The target is a helix-turn-helix transcriptional regulator from the Terrabacteria group. Its binding site is a broad, mostly helical surface that mixes hydrophobic and charged side chains, and the binder is a 94-residue miniprotein that lays two helices across it.

Target sequence: MAYLPGGDSQAHRGVRFEVSGNIEGPPVEDVLGALADPTRRQILDRLAGSGEATATTLTAEMSVSRQAVVQHLAILEAAGLVKGYRIGRERRFIVVPRRLTETARWMDRLAAQWDGRLAAIKRIAEQAHQAGLESPGRQKENEQPETDRS

Starting binder sequence: DFEEKFKEYKKAKKDFFDFLRDGFRSFVKTDERAYERLEEAADDDDDDDDDEELLEALEELAQEHRTFIKDGSKAFKAFSKSLDELQKELKKLQ

Folding the sequences together gives this model.
């Protein structure tokens, strides 16, 4: 947990607010947590390839118990990466790409904020450079001739 | 073709996980450090040449952050698009 105290700027703390201040955080943290486990990544692959599956079907293709598959699916569903629905007596699951799109949109907004910061940094740097050029700091004009008008 | 879209999905997924593994946490730390240095430069009452070098360094860091964020957005979009295209191909087979 890296919680840094920051200034008052909302743009400066946008990522930190969603990581440190918001309970659910930004969509990317949910995706990271859900997909950190290799078994959950395998489940995602199989769902993507078949379009949909049940926990029973997934268990038959994997080396983990059905109870473990059900738990993994619940984690993926809570993260918004899969969605379960009922047909008959079993739940079927499909992949939902929406959370990935929402994360991309969030990153686009953050990039736009950095466009503004970059422009401000460049403007400040140019002003500092021009101030240095306009004030040469020479003292020759005040220098008294040692020959005293010889 | 489903097989072509599944291959594209596998590539987009790999690129996406490479981006997540290699960079997002480092980005968050670097972004916070760059913003702190910018705030210090803006709050500084001294206008000497050291501030110009600091601002140039912050400009380089800001550019790296912006590029990283844009690359991340592309990775998430490509992964999402590959999933959507796979789902569309599977519906054609029904």
């Amino acid at each position: 947990m890296a919680y840094l105290p920051g200034g008052d700027s909302q743009a400066h703390r946008g990522v930190r607010f969603e990581v440190s201040g918001n309970i659910e955080g930004p969509p990317v943290e949910d995706v990271l947590g859900a997909l950190a486990d290799p078994t959950r990544r395998q489940i995602l692959d199989r769902l993507a390839g078949s379009g949909e599956a049940t926990a029973t079907t997934l268990t038959a293709e994997m080396s983990v118990s059905r109870q473990a598959v059900v738990q993994h699916l619940a984690i993926l569903e809570a993260a918004g990466l899969v969605k379960g629905y009922r047909i008959g007596r079993e739940r079927r699951f499909i992949v939902v790409p929406r959370r990935l799109t929402e994360t991309a949109r969030w990153m686009d907004r953050l990039a736009a904020q950095w466009d503004g910061r970059l422009a401000a940094i460049k403007r400040i740097a140019e002003q500092a450079h021009q101030a240095g050029l306009e004030s040469p700091g020479r003292q020759k004009e005040n220098e008294q001739p040692e020959t005293d008008r010889s | 073709d489903f097989e072509e879209k599944f291959k594209e999905y596998k590539k987009a997924k790999k690129d996406f996980f490479d981006f997540l593994r290699d960079g997002f946490r480092s980005f968050v730390k670097t972004d916070e450090r760059a913003y702190e240095r910018l705030e210090e430069a803006a709050d500084d009452d001294d206008d000497d040449d050291d501030d110009e070098e600091l601002l140039e360094a912050l400009e380089e860091l800001a550019q790296e952050h912006r590029t990283f964020i844009k690359d991340g957005s592309k990775a998430f979009k490509a992964f999402s698009k590959s999933l959507d295209e796979l789902q569309k191909e599977l519906k054609k087979l029904q």

All structures and binding effects described here are predicted by computation, not measured in a laboratory. Each trial edits the current lead, meaning the best design so far, and is compared with it.

## Trial 1: Ile69Phe

What does an aromatic ring do at position 69, in the binder's second helix?

Ile69Phe ranks better and becomes the current lead. Like isoleucine, the ring rests against target Met107, Leu110, Ala111 and Trp114, and it probably fills this hydrophobic patch more fully. The binder also shifts, bringing its Glu59 against target Leu118, its Ser73 against Met107, and its Lys70 into a salt bridge with Asp115.

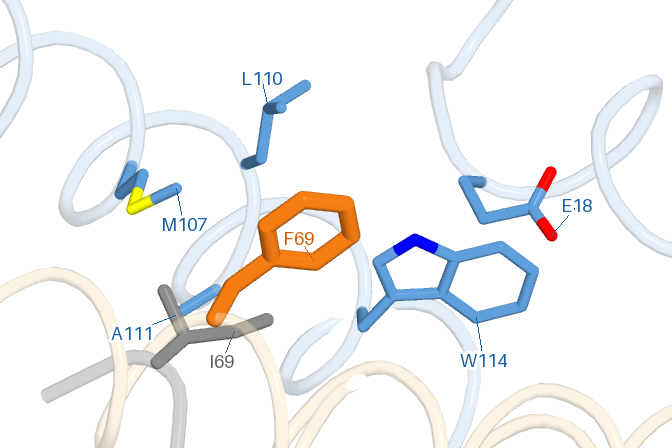
Ile69Phe, with the old side chain in gray, the new one in orange, and target Met107, Leu110, Ala111 and Trp114 in blue. Here and below, any dashes link polar atoms that lie close in one sampled model; the description keeps to bonds found in a majority of the models.

## Trial 2: Leu58Val

How does a shorter side chain fare at position 58 of the second helix?

Leu58Val ranks about the same, so the current lead stays. Both side chains touch target Ile121, which suggests that valine is long enough to maintain this hydrophobic contact.

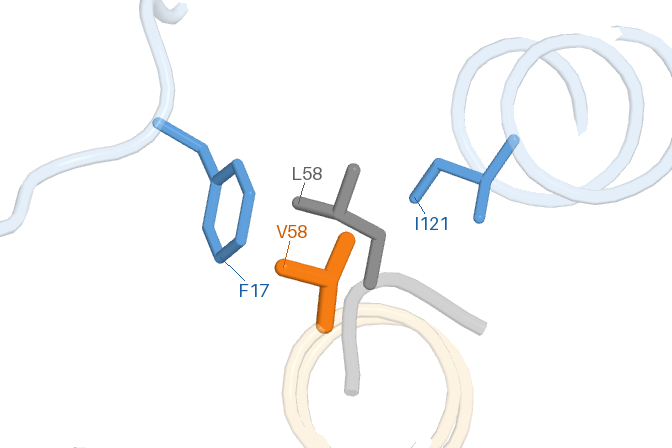
Leu58Val beside target Phe17 and Ile121.

## Trial 3: Leu55Phe

What happens when binder Leu55, a turn earlier, becomes aromatic?

Leu55Phe is expected to leave affinity about unchanged and is not kept. The binder moves, but the ring meets the same target residues as leucine, Ile124 and Ala125. Its extra bulk finds no new partner.

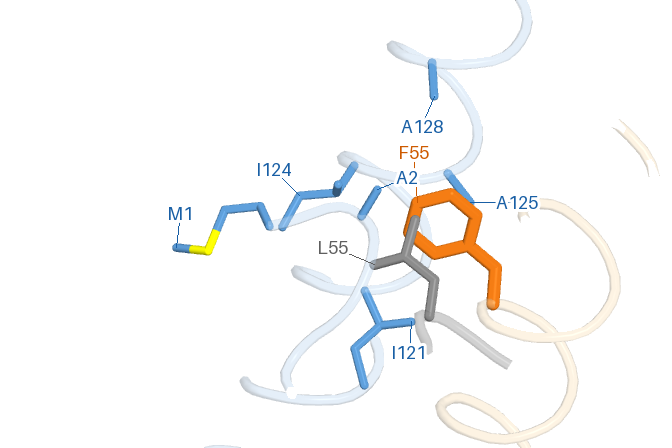
Leu55Phe with target Ile121, Ile124, Ala125 and Ala128.

## Trial 4: Phe69Gln

How does the design respond to a polar amide at binder position 69?

Phe69Gln is predicted to impair binding, and phenylalanine stays. Glutamine still touches target Met107, Leu110 and Ala111 and adds a hydrogen bond to the Ala111 backbone, but it loses Trp114. As the binder shifts, its Ser73 leaves target Met107 and its Asp84 leaves Pro97. The new hydrogen bond apparently cannot make up for the lost nonpolar contact.

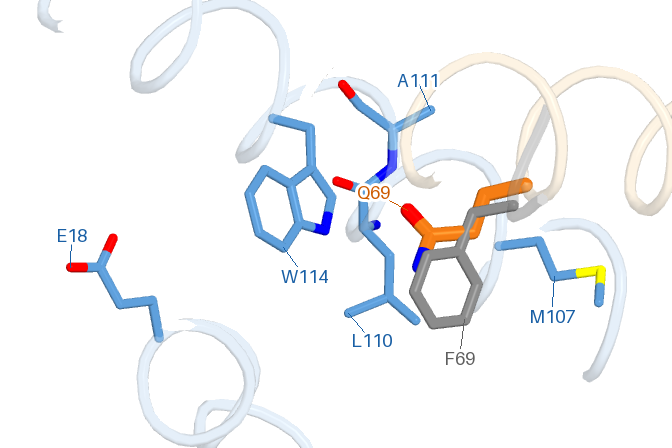
Phe69Gln among target Met107, Leu110, Ala111 and Trp114.

## Trial 5: Gln87Met

Near the end of the second helix, what follows from exchanging glutamine for a nonpolar residue of similar length?

Gln87Met ranks far worse and is dropped. Binder Gln87 forms a hydrogen bond to the backbone of target Val95, which methionine's side chain cannot replace. Losing that bond is a plausible cause, although the variant cannot be placed reliably on the target, so its contacts are unknown.

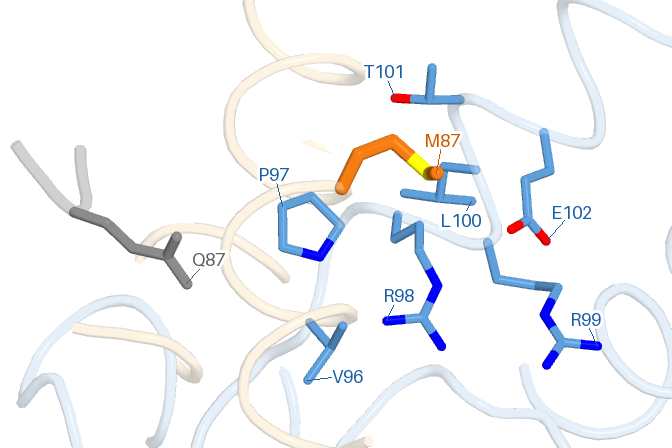
Gln87Met laid onto the earlier design's pose, near target Val96, Pro97 and Leu100.

## Trial 6: Tyr35Lys

What is the effect of lysine in place of Tyr35, in the binder's first helix?

Tyr35Lys is expected to enhance affinity, and the current lead now carries Ile69Phe/Tyr35Lys. Tyrosine has no consistent contact with the target, and lysine only grazes target Ala11. The binder shifts, parting its Glu59 from target Leu118 and its Asp84 from Pro97. These contacts do not explain the gain.

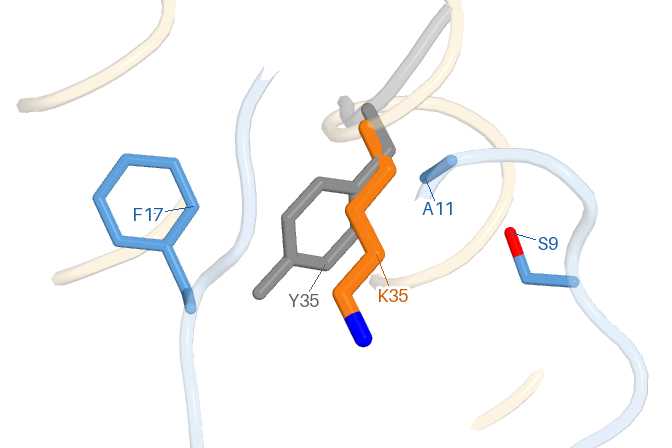
Tyr35Lys with target Ser9, Ala11 and Phe17.

## Trial 7: Phe16Tyr

What does adding a hydroxyl to Phe16 of the first helix do?

With Phe16Tyr the design ranks worse, so the edit is discarded. Phenylalanine lies against target Leu35 and Leu100, whereas tyrosine keeps only Leu35. The binder moves, and its Glu59 regains target Leu118. A hydroxyl is costly to bury without a hydrogen-bond partner, which may be why it suits these leucines poorly.

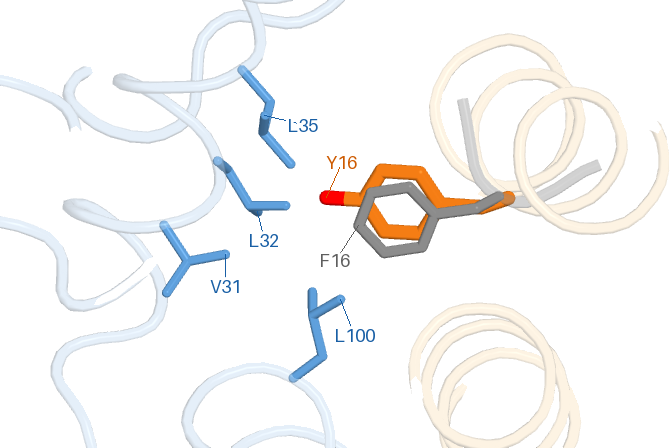
Phe16Tyr among target Val31, Leu32, Leu35 and Leu100.

## Trial 8: Phe69Leu

How does leucine, hydrophobic but without a ring, compare at binder position 69?

Phe69Leu is expected to reduce affinity and is not adopted. Leucine retains target Met107, Leu110 and Ala111 but misses Trp106 and Trp114, which phenylalanine reaches in the current lead. In the shifted complex, binder Phe76 gains target Val31, while binder Phe16 and Leu20 lose Leu35 and Leu32, respectively. Since isoleucine and glutamine also trail phenylalanine, the patch seems to favor a large, flat hydrophobic group.

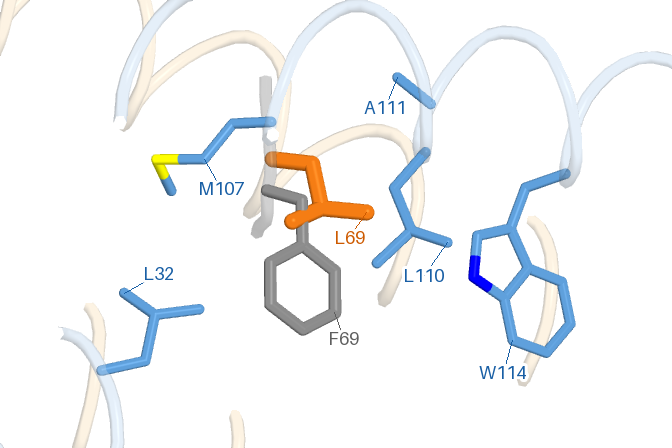
Phe69Leu with target Met107, Leu110, Ala111 and Trp114, the old binder laid onto the new pose.

## Trial 9: Ser80Ala

What comes of removing the hydroxyl from Ser80 in the second helix?

Predicted binding holds about steady with Ser80Ala, and the current lead stands. Alanine keeps the contact with target Leu100 but gives up hydrogen bonds to Thr101 and the Pro97 backbone. Binder Phe24 also loses target Leu32. Serine's bonds may do little more than repay the cost of taking its hydroxyl out of water.

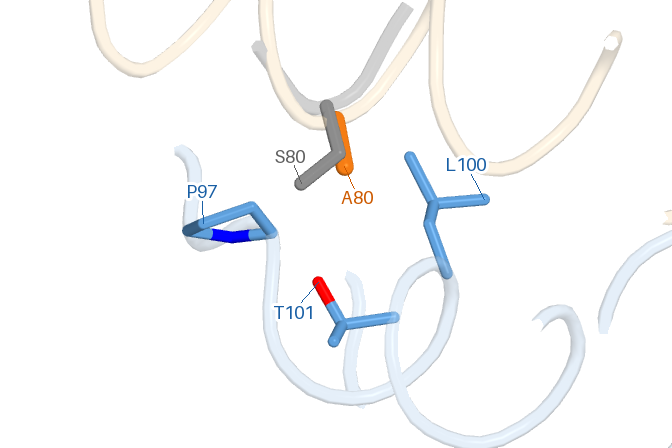
Ser80Ala next to target Pro97, Leu100 and Thr101.

## Trial 10: Phe17Leu

How does leucine serve in place of the binder's Phe17, in the first helix?

Phe17Leu ranks level with the current lead and is set aside. Either residue touches target Leu35 and Arg41, so the ring appears dispensable here. Nearby, binder Phe16 picks up target Val31, and binder Phe24 picks up Val28.

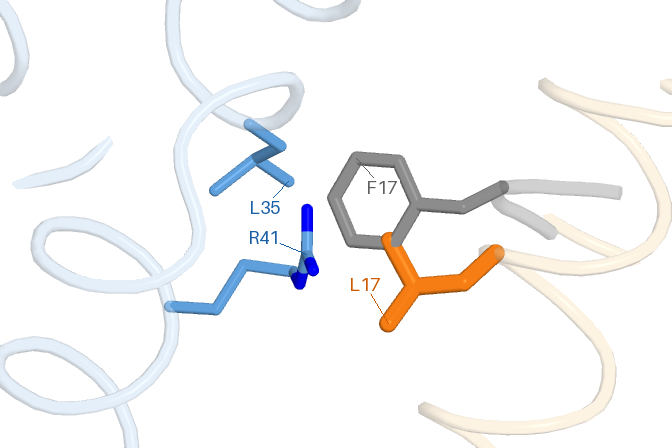
Binder Phe17Leu beside target Leu35 and Arg41.

## Trial 11: Gln87Met

What does methionine at position 87 do now that the binder carries Lys35?

Gln87Met is again predicted to impair binding severely, and glutamine remains. This time the variant can be placed, in a shifted position where Met87 touches target Ala48 and binder Phe19 meets Met107. The hydrogen bond to the target's Val95 backbone is gone, supporting the inference that it helps hold this end of the helix in place.

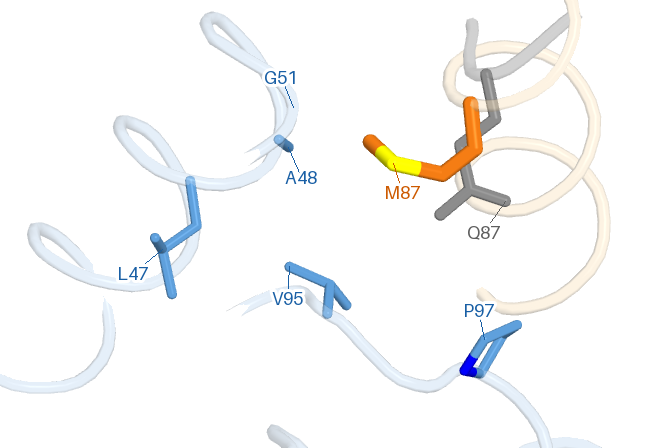
Gln87Met with target Ala48, Val95 and Pro97.

## Trial 12: Lys77Asp

What happens when the charge at position 77 of the second helix is reversed?

Lys77Asp makes little difference to expected affinity and is not carried forward. Lysine touches target Ala104 and forms a salt bridge with Asp108. Aspartate loses these contacts but pairs with target Arg105. With both charges available on the target, the new salt bridge probably offsets the old.

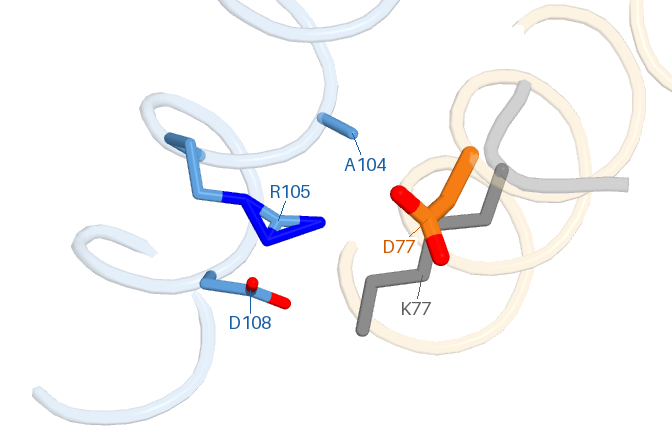
Lys77Asp near target Ala104, Arg105 and Asp108.

## Trial 13: Leu38Ile

How does the design fare when Leu38 in the first helix becomes its isomer?

Leu38Ile ranks about the same, and leucine is retained. Neither side chain makes lasting contact with the target, which fits a neutral result for so conservative an edit.

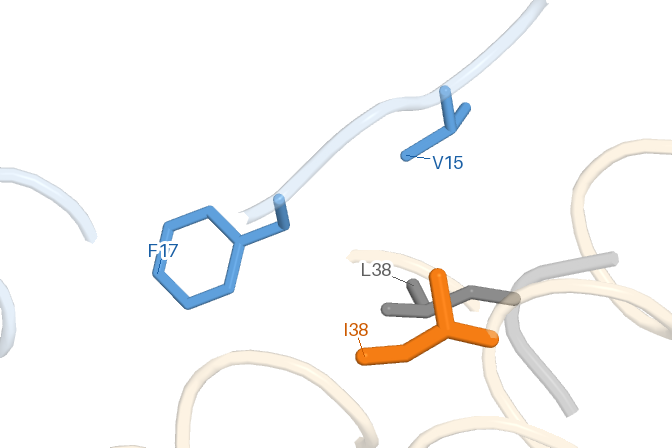
Leu38Ile with target Val15 and Phe17.

## Trial 14: Tyr9Gln

What does glutamine do in place of Tyr9, early in the first helix?

Tyr9Gln is expected to reduce affinity sharply and is rejected. Tyrosine rests against target Asp45 and Ala48 and hydrogen-bonds to Asp45. Glutamine can also form hydrogen bonds, but it may lack the reach and flat surface needed here. The variant yields no dependable model of the complex in which to check this.

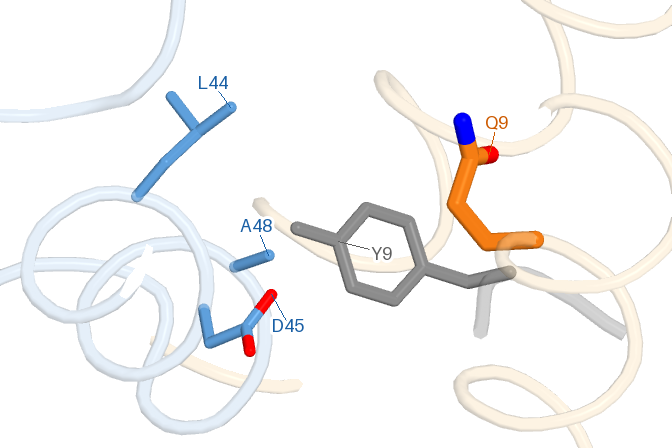
Tyr9Gln laid onto the earlier design's pose, beside target Leu44, Asp45 and Ala48.

## Trial 15: Leu83Tyr

What is the effect of a larger, aromatic residue at position 83 of the second helix?

Leu83Tyr ranks far worse, leaving the current lead in place. Leucine nestles against target Val95 and Pro97. Tyrosine may be too bulky or too polar for that spot, though its contacts are unknown because the variant's placement is uncertain.

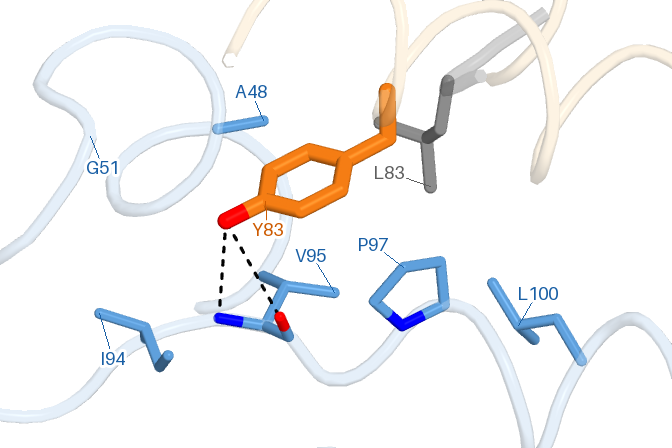
Leu83Tyr with target Ala48, Val95, Pro97 and Leu100.

## Trial 16: Asp84Trp

How does tryptophan fare at the neighboring binder position, 84?

Asp84Trp has no clear effect on predicted binding and is not kept. Although the binder shifts, tryptophan only brushes target Pro97, as aspartate does. The position seems too peripheral for a large side chain to bury much surface.

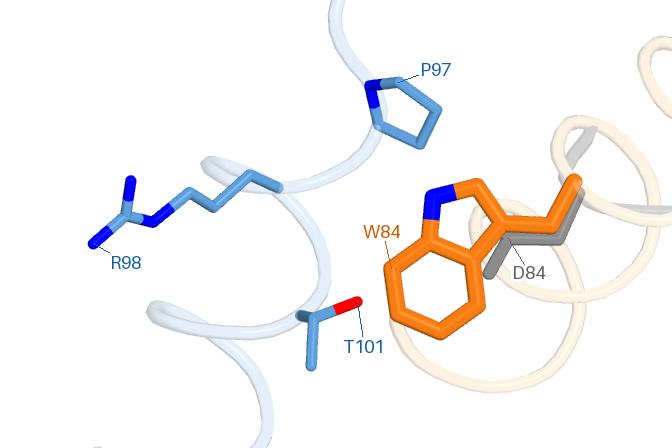
Asp84Trp near target Pro97, Arg98 and Thr101.

## Trial 17: Phe76Leu

What follows when leucine replaces Phe76 in the second helix?

Expected affinity is about the same with Phe76Leu, so phenylalanine stays. Leucine preserves the contacts with target Leu100, Thr103, Ala104 and Met107, which probably explains the tolerance. As the binder shifts, its Phe16 trades target Leu35 for Leu32, its Lys10 settles against Asp45, and its Asp84 meets Pro97.

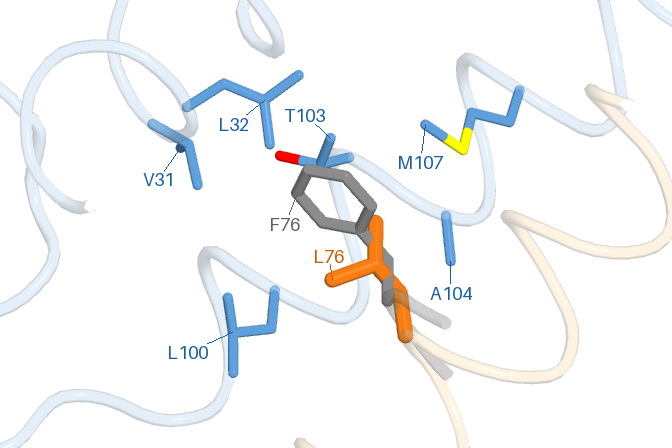
Phe76Leu among target Leu100, Thr103, Ala104 and Met107.

## Trial 18: Leu58Phe

What does an aromatic side chain do at binder position 58?

Leu58Phe ranks alongside the current lead and does not replace it. In that design, leucine touches target Phe17 and Ile121, while the new ring touches only Ile121. Together with the valine result, this suggests that hydrophobic residues of several sizes serve equally well.

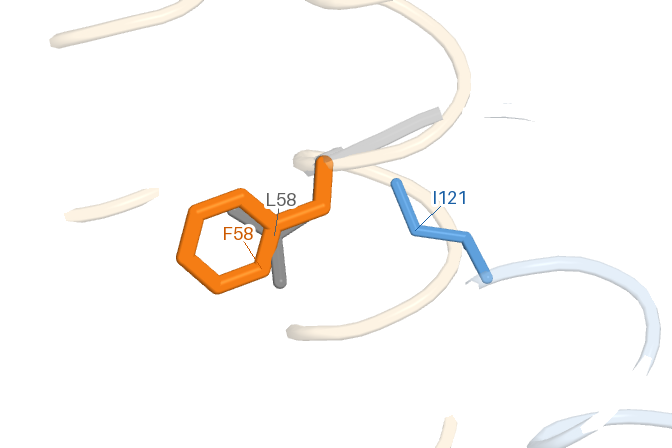
Leu58Phe beside target Ile121, the old binder laid onto the new pose.

## The resulting design

The best design carries Ile69Phe/Tyr35Lys and ranks far better than the start, with a confidently predicted interface.

Final binder sequence: DFEEKFKEYKKAKKDFFDFLRDGFRSFVKTDERAKERLEEAADDDDDDDDDEELLEALEELAQEHRTFFKDGSKAFKAFSKSLDELQKELKKLQ

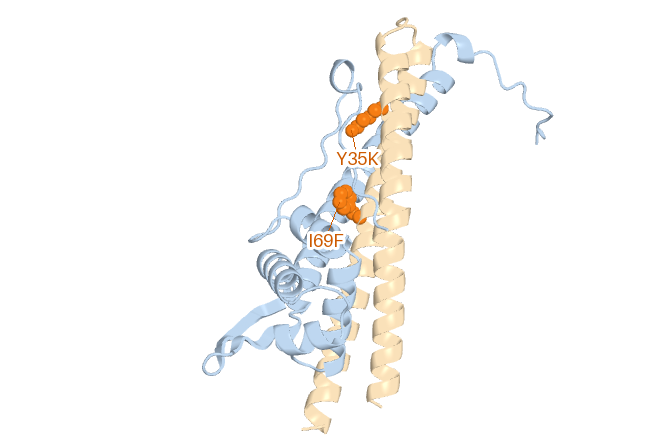
The whole complex, with the target in pale blue, the binder in pale orange, and the Ile69Phe/Tyr35Lys side chains as orange spheres.

## What this target wants from a binder

The predictions favor a large aromatic side chain at binder position 69, where phenylalanine spans the target's hydrophobic patch from Trp106 to Trp114. They also favor keeping binder Tyr9 against target Asp45 and Ala48, Phe16 against Leu35 and Leu100, Leu83 against Val95 and Pro97, and Gln87 hydrogen-bonded to the Val95 backbone. Lysine is preferred to tyrosine at binder position 35, for reasons the contacts leave open. Salt bridges from binder Lys10 and Lys13 to target Asp45, and from binder Arg66 to Asp115, persist in the model but are untested.

There is more freedom at binder positions 17, 55, 58 and 76, which accept the other hydrophobic residues tried, though without gain. Position 77 takes either charge, position 80 takes serine or alanine, and the edits at 38 and 84 change little.

The edits to avoid most are Tyr9Gln, Leu83Tyr and Gln87Met, all at the end of the binder that meets target Asp45, Ala48 and Val95. The predictions also disfavor adding a hydroxyl to binder Phe16 or replacing the ring at position 69 with a smaller aliphatic or polar side chain.